# Side-chain replacements in a minibinder against a DUF2384 protein

Target, a DUF2384 domain-containing protein from Pseudomonadota: MSTAVFDPVAKSDSPFWQEIGVASRGPRLYAQIEKGLPFKTFKTLSTMTGINQQDLSEIVAIASATLQRRNKAGRFSKDESDRIYRLAHLLDSAIELFEGDRDAAKRWISKPIRGLGGARPVDMIGTYAQSEAVFDLIGRLEHGVFS

Starting design, a 94-residue minibinder: MSLEEFLEKLEKLFEKDQERNLKRFKELQEKDPEKALEELRKGVEKSERRRNKFILIYLLENEEEKERWIEKLPEPEREEMRKVLEELEKRVSR

Predicted starting complex, target first:
Amino acid sequence: MSTAVFDPVAKSDSPFWQEIGVASRGPRLYAQIEKGLPFKTFKTLSTMTGINQQDLSEIVAIASATLQRRNKAGRFSKDESDRIYRLAHLLDSAIELFEGDRDAAKRWISKPIRGLGGARPVDMIGTYAQSEAVFDLIGRLEHGVFS
Amino acid sequence: MSLEEFLEKLEKLFEKDQERNLKRFKELQEKDPEKALEELRKGVEKSERRRNKFILIYLLENEEEKERWIEKLPEPEREEMRKVLEELEKRVSR
Repeated sequence: MSTAVFDPVAKSDSPFWQEIGVASRGPRLYAQIEKGLPFKTFKTLSTMTGINQQDLSEIVAIASATLQRRNKAGRFSKDESDRIYRLAHLLDSAIELFEGDRDAAKRWISKPIRGLGGARPVDMIGTYAQSEAVFDLIGRLEHGVFS
Repeated sequence: MSLEEFLEKLEKLFEKDQERNLKRFKELQEKDPEKALEELRKGVEKSERRRNKFILIYLLENEEEKERWIEKLPEPEREEMRKVLEELEKRVSR
């Protein structure tokens, strides 16, 4: 009882994850992705990134016609939700990289980066393989290139 | 942002970090001088890592400024910085 009330995992989700209504990790996240993320999550990410919904749908590899259907349905498919989660994870990681400065993070994810071969971080989350490169770069910047 | 503007902001950030490190050292020095010295060393190391993080981020964003900045570094720092940046870029292209 008291252990459940004082659960560090529940308290460790940052305000960012609470704002988009998605668990940052663990079984709750897996269930949310399986059920499909609500369309509101995508809208919130569009606002947070400053990227309009049409451009953002291309970034997460959702066709325009499909996006319209998801808007009506209110929820994305499992595969679409996984890509939307990766976008959220990228933005969260960038915010952490810039020590909470959301404006700097927002700008950084949309800028061409030499360490990514000139690609923008947001354009690297459409496939798992590309996303590994971005998250590896962030990790090395955060924890040291000299490891 | 220009290299000059970036360096000015970075210097201010670093100065604030050192002021905080020194303040903490002075607060601990009289009661536990060994701990005060250890905390100072840790704080300086953290400040350096933070500074290096933002330098690397800036240089990866700004190719023309990168070349200008690297050329101003003395040897062997110039060679070391090139190796660091090459390592970051190689991981992407693997």

The target site combines hydrophobic residues (Leu97, Phe98, Trp108, Leu141), acidic ones (Glu99, Asp136, Glu142), Arg140, and loops carrying Lys111 to Gly117, Val145 and Phe146. The binder faces it mainly with helices 2 and 4. All structures and affinity changes here are computed predictions, unconfirmed by experiment.

Each variant is built on and compared with the working design, the best so far. Replacements are always in the binder.

## K53S+L60M+E63M

Q: What follows from K53S+L60M in helix 2, with E63M in helix 3?

A: Predicted affinity is much lower, and no reliable complex emerges. Binder Lys53 bridges to target Glu99 and Glu142, packs on Leu97 and Leu141, and hydrogen-bonds to the Leu97 backbone. Serine lacks the necessary reach and charge. However, binder Leu60 and Glu63 both contact target Arg114, so the loss cannot be assigned to one replacement.

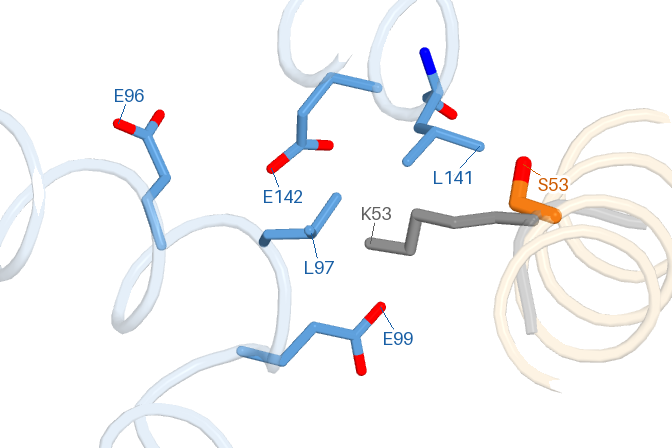
K53S laid onto the earlier pose near target Leu97, Glu99 and Glu142, with the old side chain gray, the new one orange and target residues blue. Each close-up shows one of several predicted models, with close polar atoms joined by dashes; the text goes by what most predictions agree on, which may be fewer bonds.

## I57T+E87D+E89A

Q: How does I57T in helix 2 fare alongside E87D+E89A in helix 4?

A: Predicted affinity is far lower, with no dependable pose. Binder Ile57 sits against target Leu97, Phe98 and Leu141, a greasy patch that probably suits the smaller, polar threonine poorly. Binder Glu89 rests on target Arg114 and Glu87 only grazes Arg140; shortening them may also contribute.

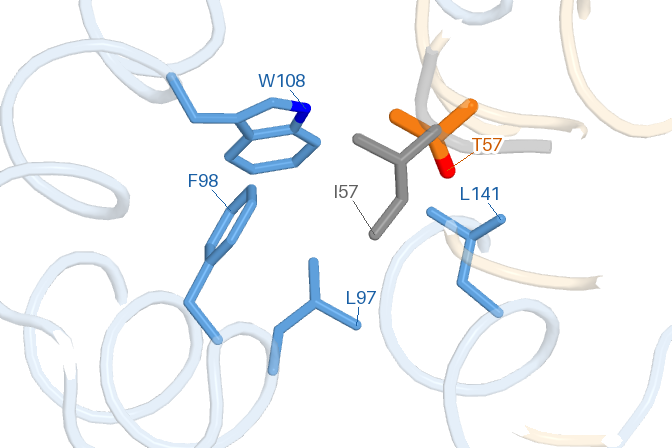
I57T laid onto the earlier pose near target Leu97, Phe98 and Leu141.

## R50E+L56Y+E63R

Q: What does R50E+L56Y+E63R do across helices 2 and 3?

A: The variant has much lower predicted affinity and cannot be placed with confidence. Binder Arg50 pairs with target Glu99, and binder Glu63 with target Arg114, so both reversals would bring like charges together. Tyrosine also adds bulk where binder Leu56 brushes target Leu141. Any of these could matter.

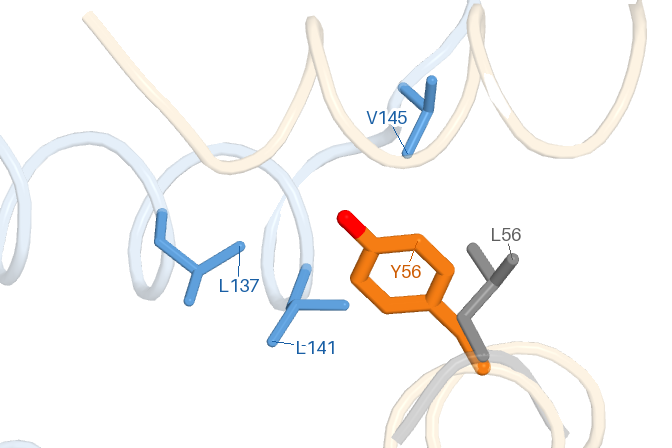
L56Y laid onto the earlier pose near target Leu137, Leu141 and Val145.

## I57S+R91V

Q: What happens with I57S+R91V, in helices 2 and 4?

A: Predicted affinity is lower, and the pose is uncertain. Serine at binder position 57 offers little to the target's hydrophobic patch. Valine cannot reproduce binder Arg91's salt bridge to target Asp136, though it removes a positive charge near Arg140. The effects are not separated.

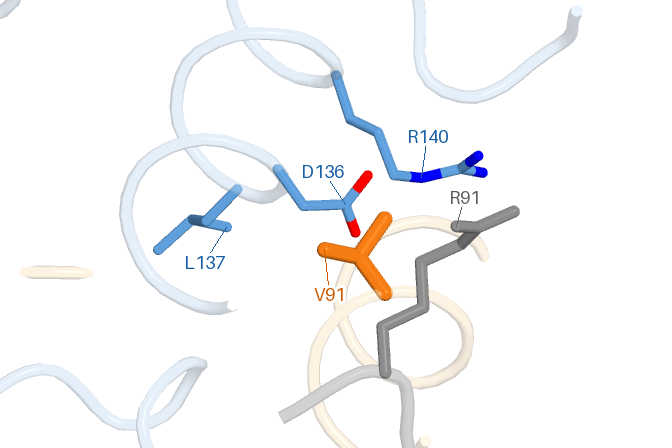
R91V laid onto the earlier pose near target Asp136, Leu137 and Arg140.

## E63P

Q: How does E63P, at the start of helix 3, affect the design?

A: Predicted affinity is higher, and this becomes the working design. Binder Glu63's packing and salt bridge with target Arg114 give way to a faint touch from proline, so the contacts do not explain the gain. Proline often fits a helix's first turn and may steady the backbone there.

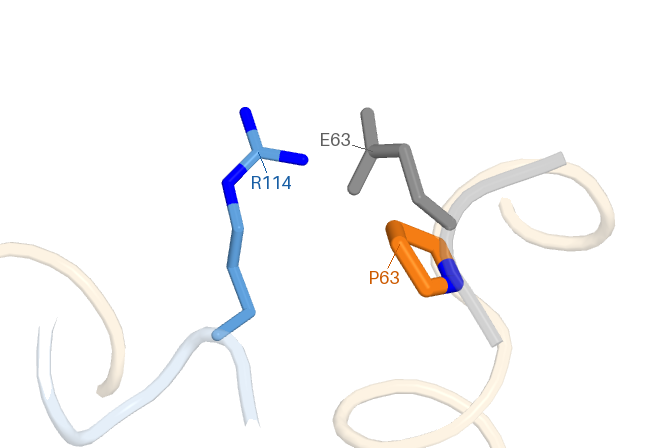
E63P beside target Arg114.

## R50Y+E89Y

Q: What comes of introducing tyrosines through R50Y+E89Y?

A: The result is lower predicted affinity. Binder Tyr50 packs on target Phe98 and Glu99 but forfeits arginine's salt bridge, while Tyr89 leaves target Arg114. The binder shifts, losing Lys53's packing on target Leu141 and Leu60's backbone hydrogen bond to Arg114. New contacts, from binder Glu61 to target Ile113 and binder Glu64 to Arg114, apparently do not compensate.

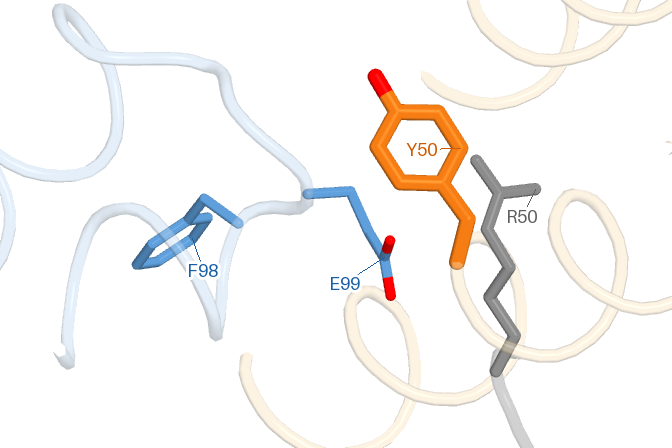
R50Y beside target Phe98 and Glu99.

## F54L

Q: What is the effect of F54L in helix 2?

A: Predicted affinity is lower. Binder Phe54 covers target Phe98 and Glu99, whereas leucine reaches only Phe98. The pose moves: binder Lys53 trades target Leu141 for Val145, and the Leu60 backbone bond to target Arg114 disappears. The broad, flat ring probably helps seat the helix.

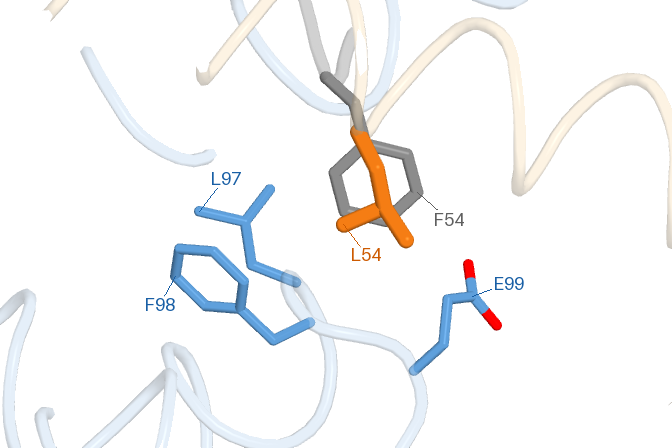
F54L beside target Leu97, Phe98 and Glu99.

## K53R

Q: How does the charge-preserving K53R compare?

A: It has lower predicted affinity. Binder Arg53 keeps the hydrogen bond to target Leu97 and the salt bridge to Glu99, and adds packing on Glu99, but the bridge to Glu142 is gone. Lysine's compact charged tip seems better placed to serve both glutamates.

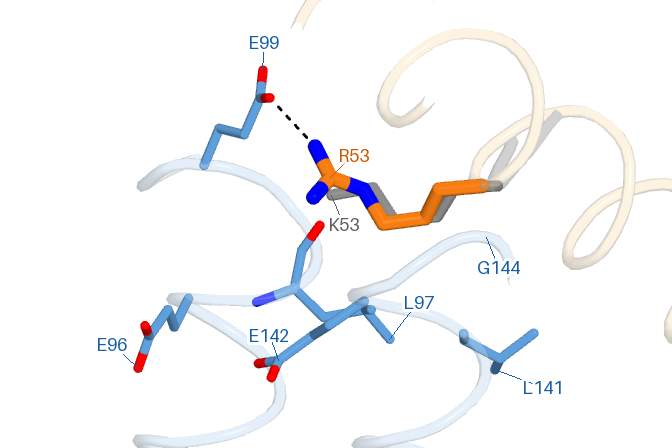
K53R among target Leu97, Glu99, Leu141 and Glu142.

## R50N

Q: What does R50N do in helix 2?

A: Predicted affinity is much lower, and no trustworthy pose remains. Asparagine is short and neutral, so it cannot reproduce binder Arg50's salt bridge to target Glu99. Made alone, this replacement shows how sensitive the position is.

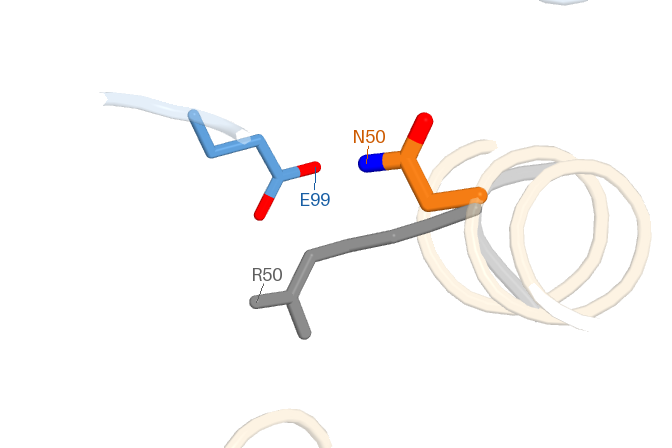
R50N laid onto the earlier pose near target Glu99.

## F54Q+L60I+V92A

Q: Where does F54Q+L60I+V92A leave the design?

A: With far lower predicted affinity and no well-defined complex. Glutamine removes the binder's ring from target Phe98. Isoleucine branches close to the backbone where binder Leu60 bonds to target Arg114 and packs on Leu141. Alanine trims binder Val92, which lies on target Gly115 and Leu116. The ring loss is a plausible cause, given F54L, but is not isolated.

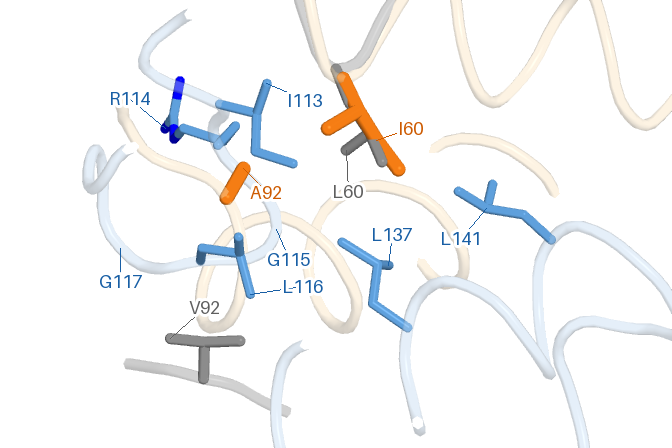
V92A and L60I laid onto the earlier pose near target Ile113 to Gly117 and Leu141.

## K53E+F54M

Q: How do the neighbouring replacements K53E+F54M fare?

A: Predicted affinity is again much lower, without a credible pose. Glutamate at binder position 53 would face target Glu99 and Glu142, turning attraction into repulsion. Methionine also substitutes a flexible chain for the ring against target Phe98. Both probably cost something.

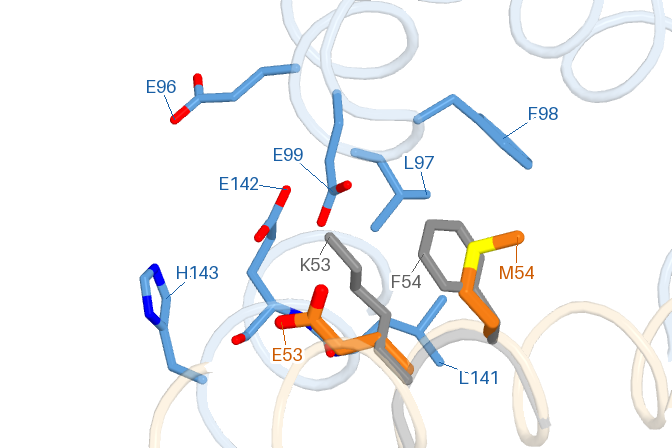
K53E and F54M laid onto the earlier pose near target Phe98, Glu99 and Glu142.

## R50H

Q: What happens when R50H places histidine in helix 2?

A: The variant's predicted affinity is far lower, and its placement is unreliable. Histidine is shorter than arginine and mostly uncharged at neutral pH. Like asparagine, it probably cannot sustain the pairing with target Glu99.

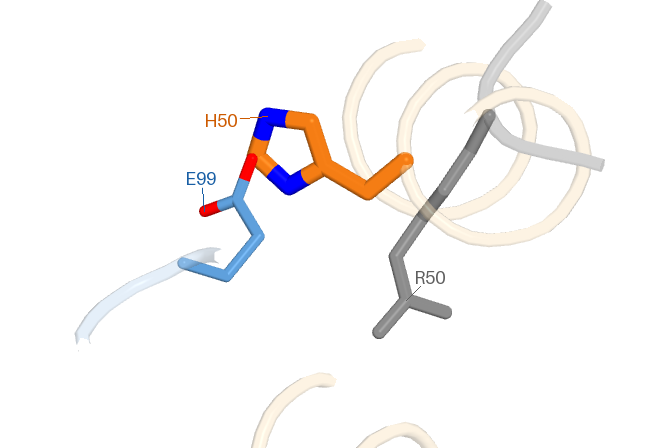
R50H laid onto the earlier pose near target Glu99.

## L56V+E61Q+V92G

Q: What results from L56V+E61Q in helix 2, with V92G in helix 4?

A: Predicted affinity is higher, so all three replacements join Pro63 in the working design. Binder Glu61 packs on target Trp108; Gln61 also packs on Lys111 and Ile113, and hydrogen-bonds to the backbones of Trp108 and Lys111. Its amide can donate hydrogen bonds, which a carboxylate cannot.

Binder Val56 settles on target Leu141 and Val145, which leucine only grazes, while Gly92 has less contact with target Gly115 and Leu116 than valine. Binder Leu60, Asn62 and Met81 gain contacts with target Ile113, Lys111 and Phe146, respectively, though Lys53 stops packing on Leu97. Gln61 is an appealing explanation, but the credit belongs to the set.

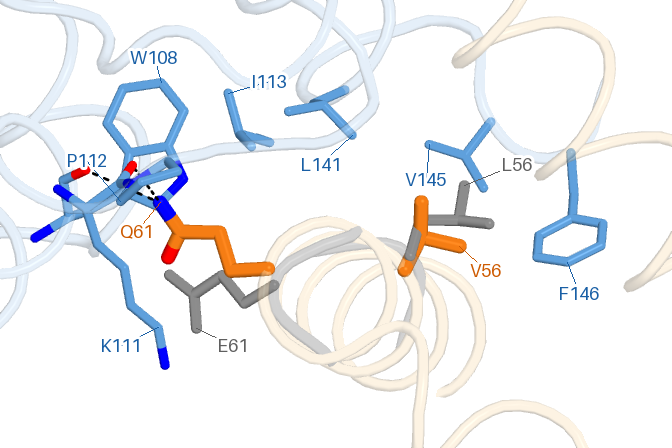
E61Q and L56V near target Trp108, Lys111, Ile113, Leu141 and Val145.

## F6L+W69Y

Q: What does F6L+W69Y do, in helices 1 and 3?

A: Higher predicted affinity makes this the new working design. Neither position holds a steady target contact before or after. Elsewhere, binder Lys9 gains a salt bridge to target Asp101, and Lys53 regains its packing on Leu97. The smaller side chains may adjust how the binder's helices sit together, an indirect effect that cannot be assigned to either.

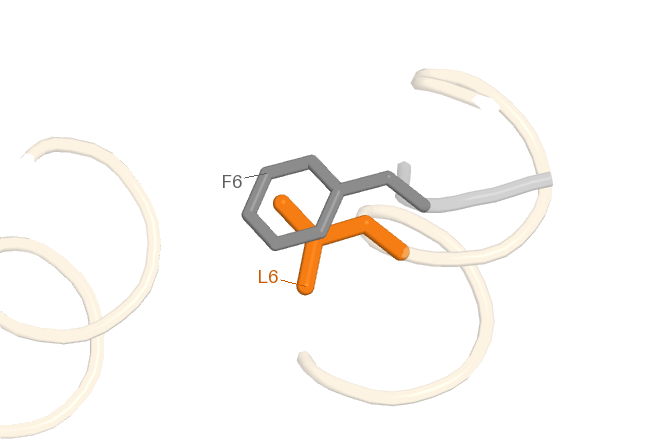
F6L, with no target residue close enough to draw.

## F54Y

Q: How does adding a hydroxyl through F54Y compare?

A: Predicted affinity is about the same, and the working design keeps phenylalanine. Binder Tyr54 preserves the packing on target Phe98 and Glu99 and adds a hydrogen bond to Glu99, but binder Lys53 loses its salt bridge to that residue. The changes may cancel.

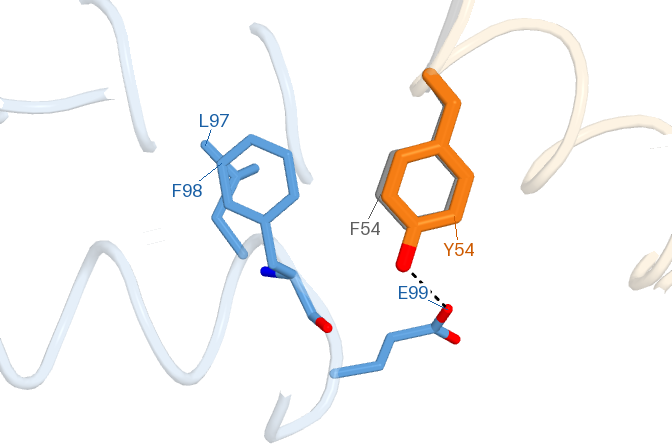
F54Y beside target Leu97, Phe98 and Glu99.

## S47A

Q: What is the effect of S47A in helix 2?

A: Predicted affinity is essentially unchanged, so serine stays. Neither side chain makes a lasting contact with the target, consistent with a position outside the interface.

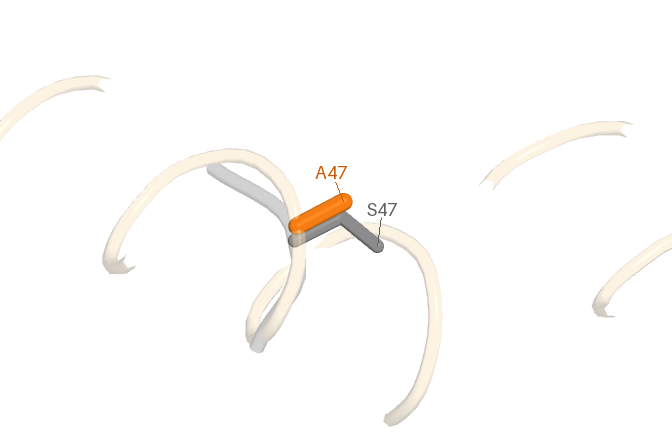
S47A, with no target residue close enough to draw.

## The final design

The best design carries F6L+L56V+E61Q+E63P+W69Y+V92G. Its predicted affinity is much higher than the starting design's, and its interface is modelled with confidence.

Final sequence: MSLEELLEKLEKLFEKDQERNLKRFKELQEKDPEKALEELRKGVEKSERRRNKFIVIYLLQNPEEKERYIEKLPEPEREEMRKVLEELEKRGSR

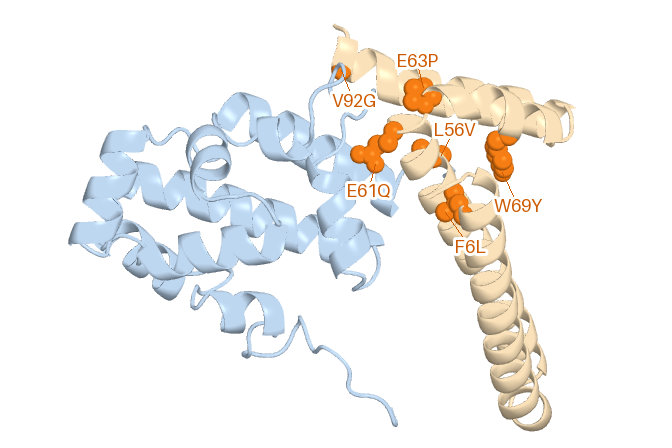
The whole final complex, with the target pale blue, the binder pale orange and side chains that differ from the start as orange spheres.

## What this target wants

The predictions favor long, positive side chains facing the target's acids: binder Arg50 for Glu99, and Lys53 for both Glu99 and Glu142. Beside them, they favor an aromatic ring at binder position 54 against target Phe98. Ile57 covers the Leu97, Phe98 and Leu141 patch, though its replacements appear only in combinations.

Along the target's Trp108 to Arg114 stretch, the favored arrangement has binder Leu60 bonding backbone to backbone, Gln61 offering an amide, and Pro63 starting helix 3. Small, hydrophobic Val56 meets target Val145. On helix 4, binder Met81 and Val84 cover target Phe146, while Glu89 and Arg91 pair with target Arg114 and Asp136. Away from the interface, Leu6 and Tyr69 are favored together.

The predictions disfavor neutral or acidic residues at binder position 50, even arginine in place of Lys53, and loss of the ring at 54. Small polar residues at 57 are also suspect. An added hydrogen bond need not raise predicted affinity when it comes at the expense of a neighbour's salt bridge.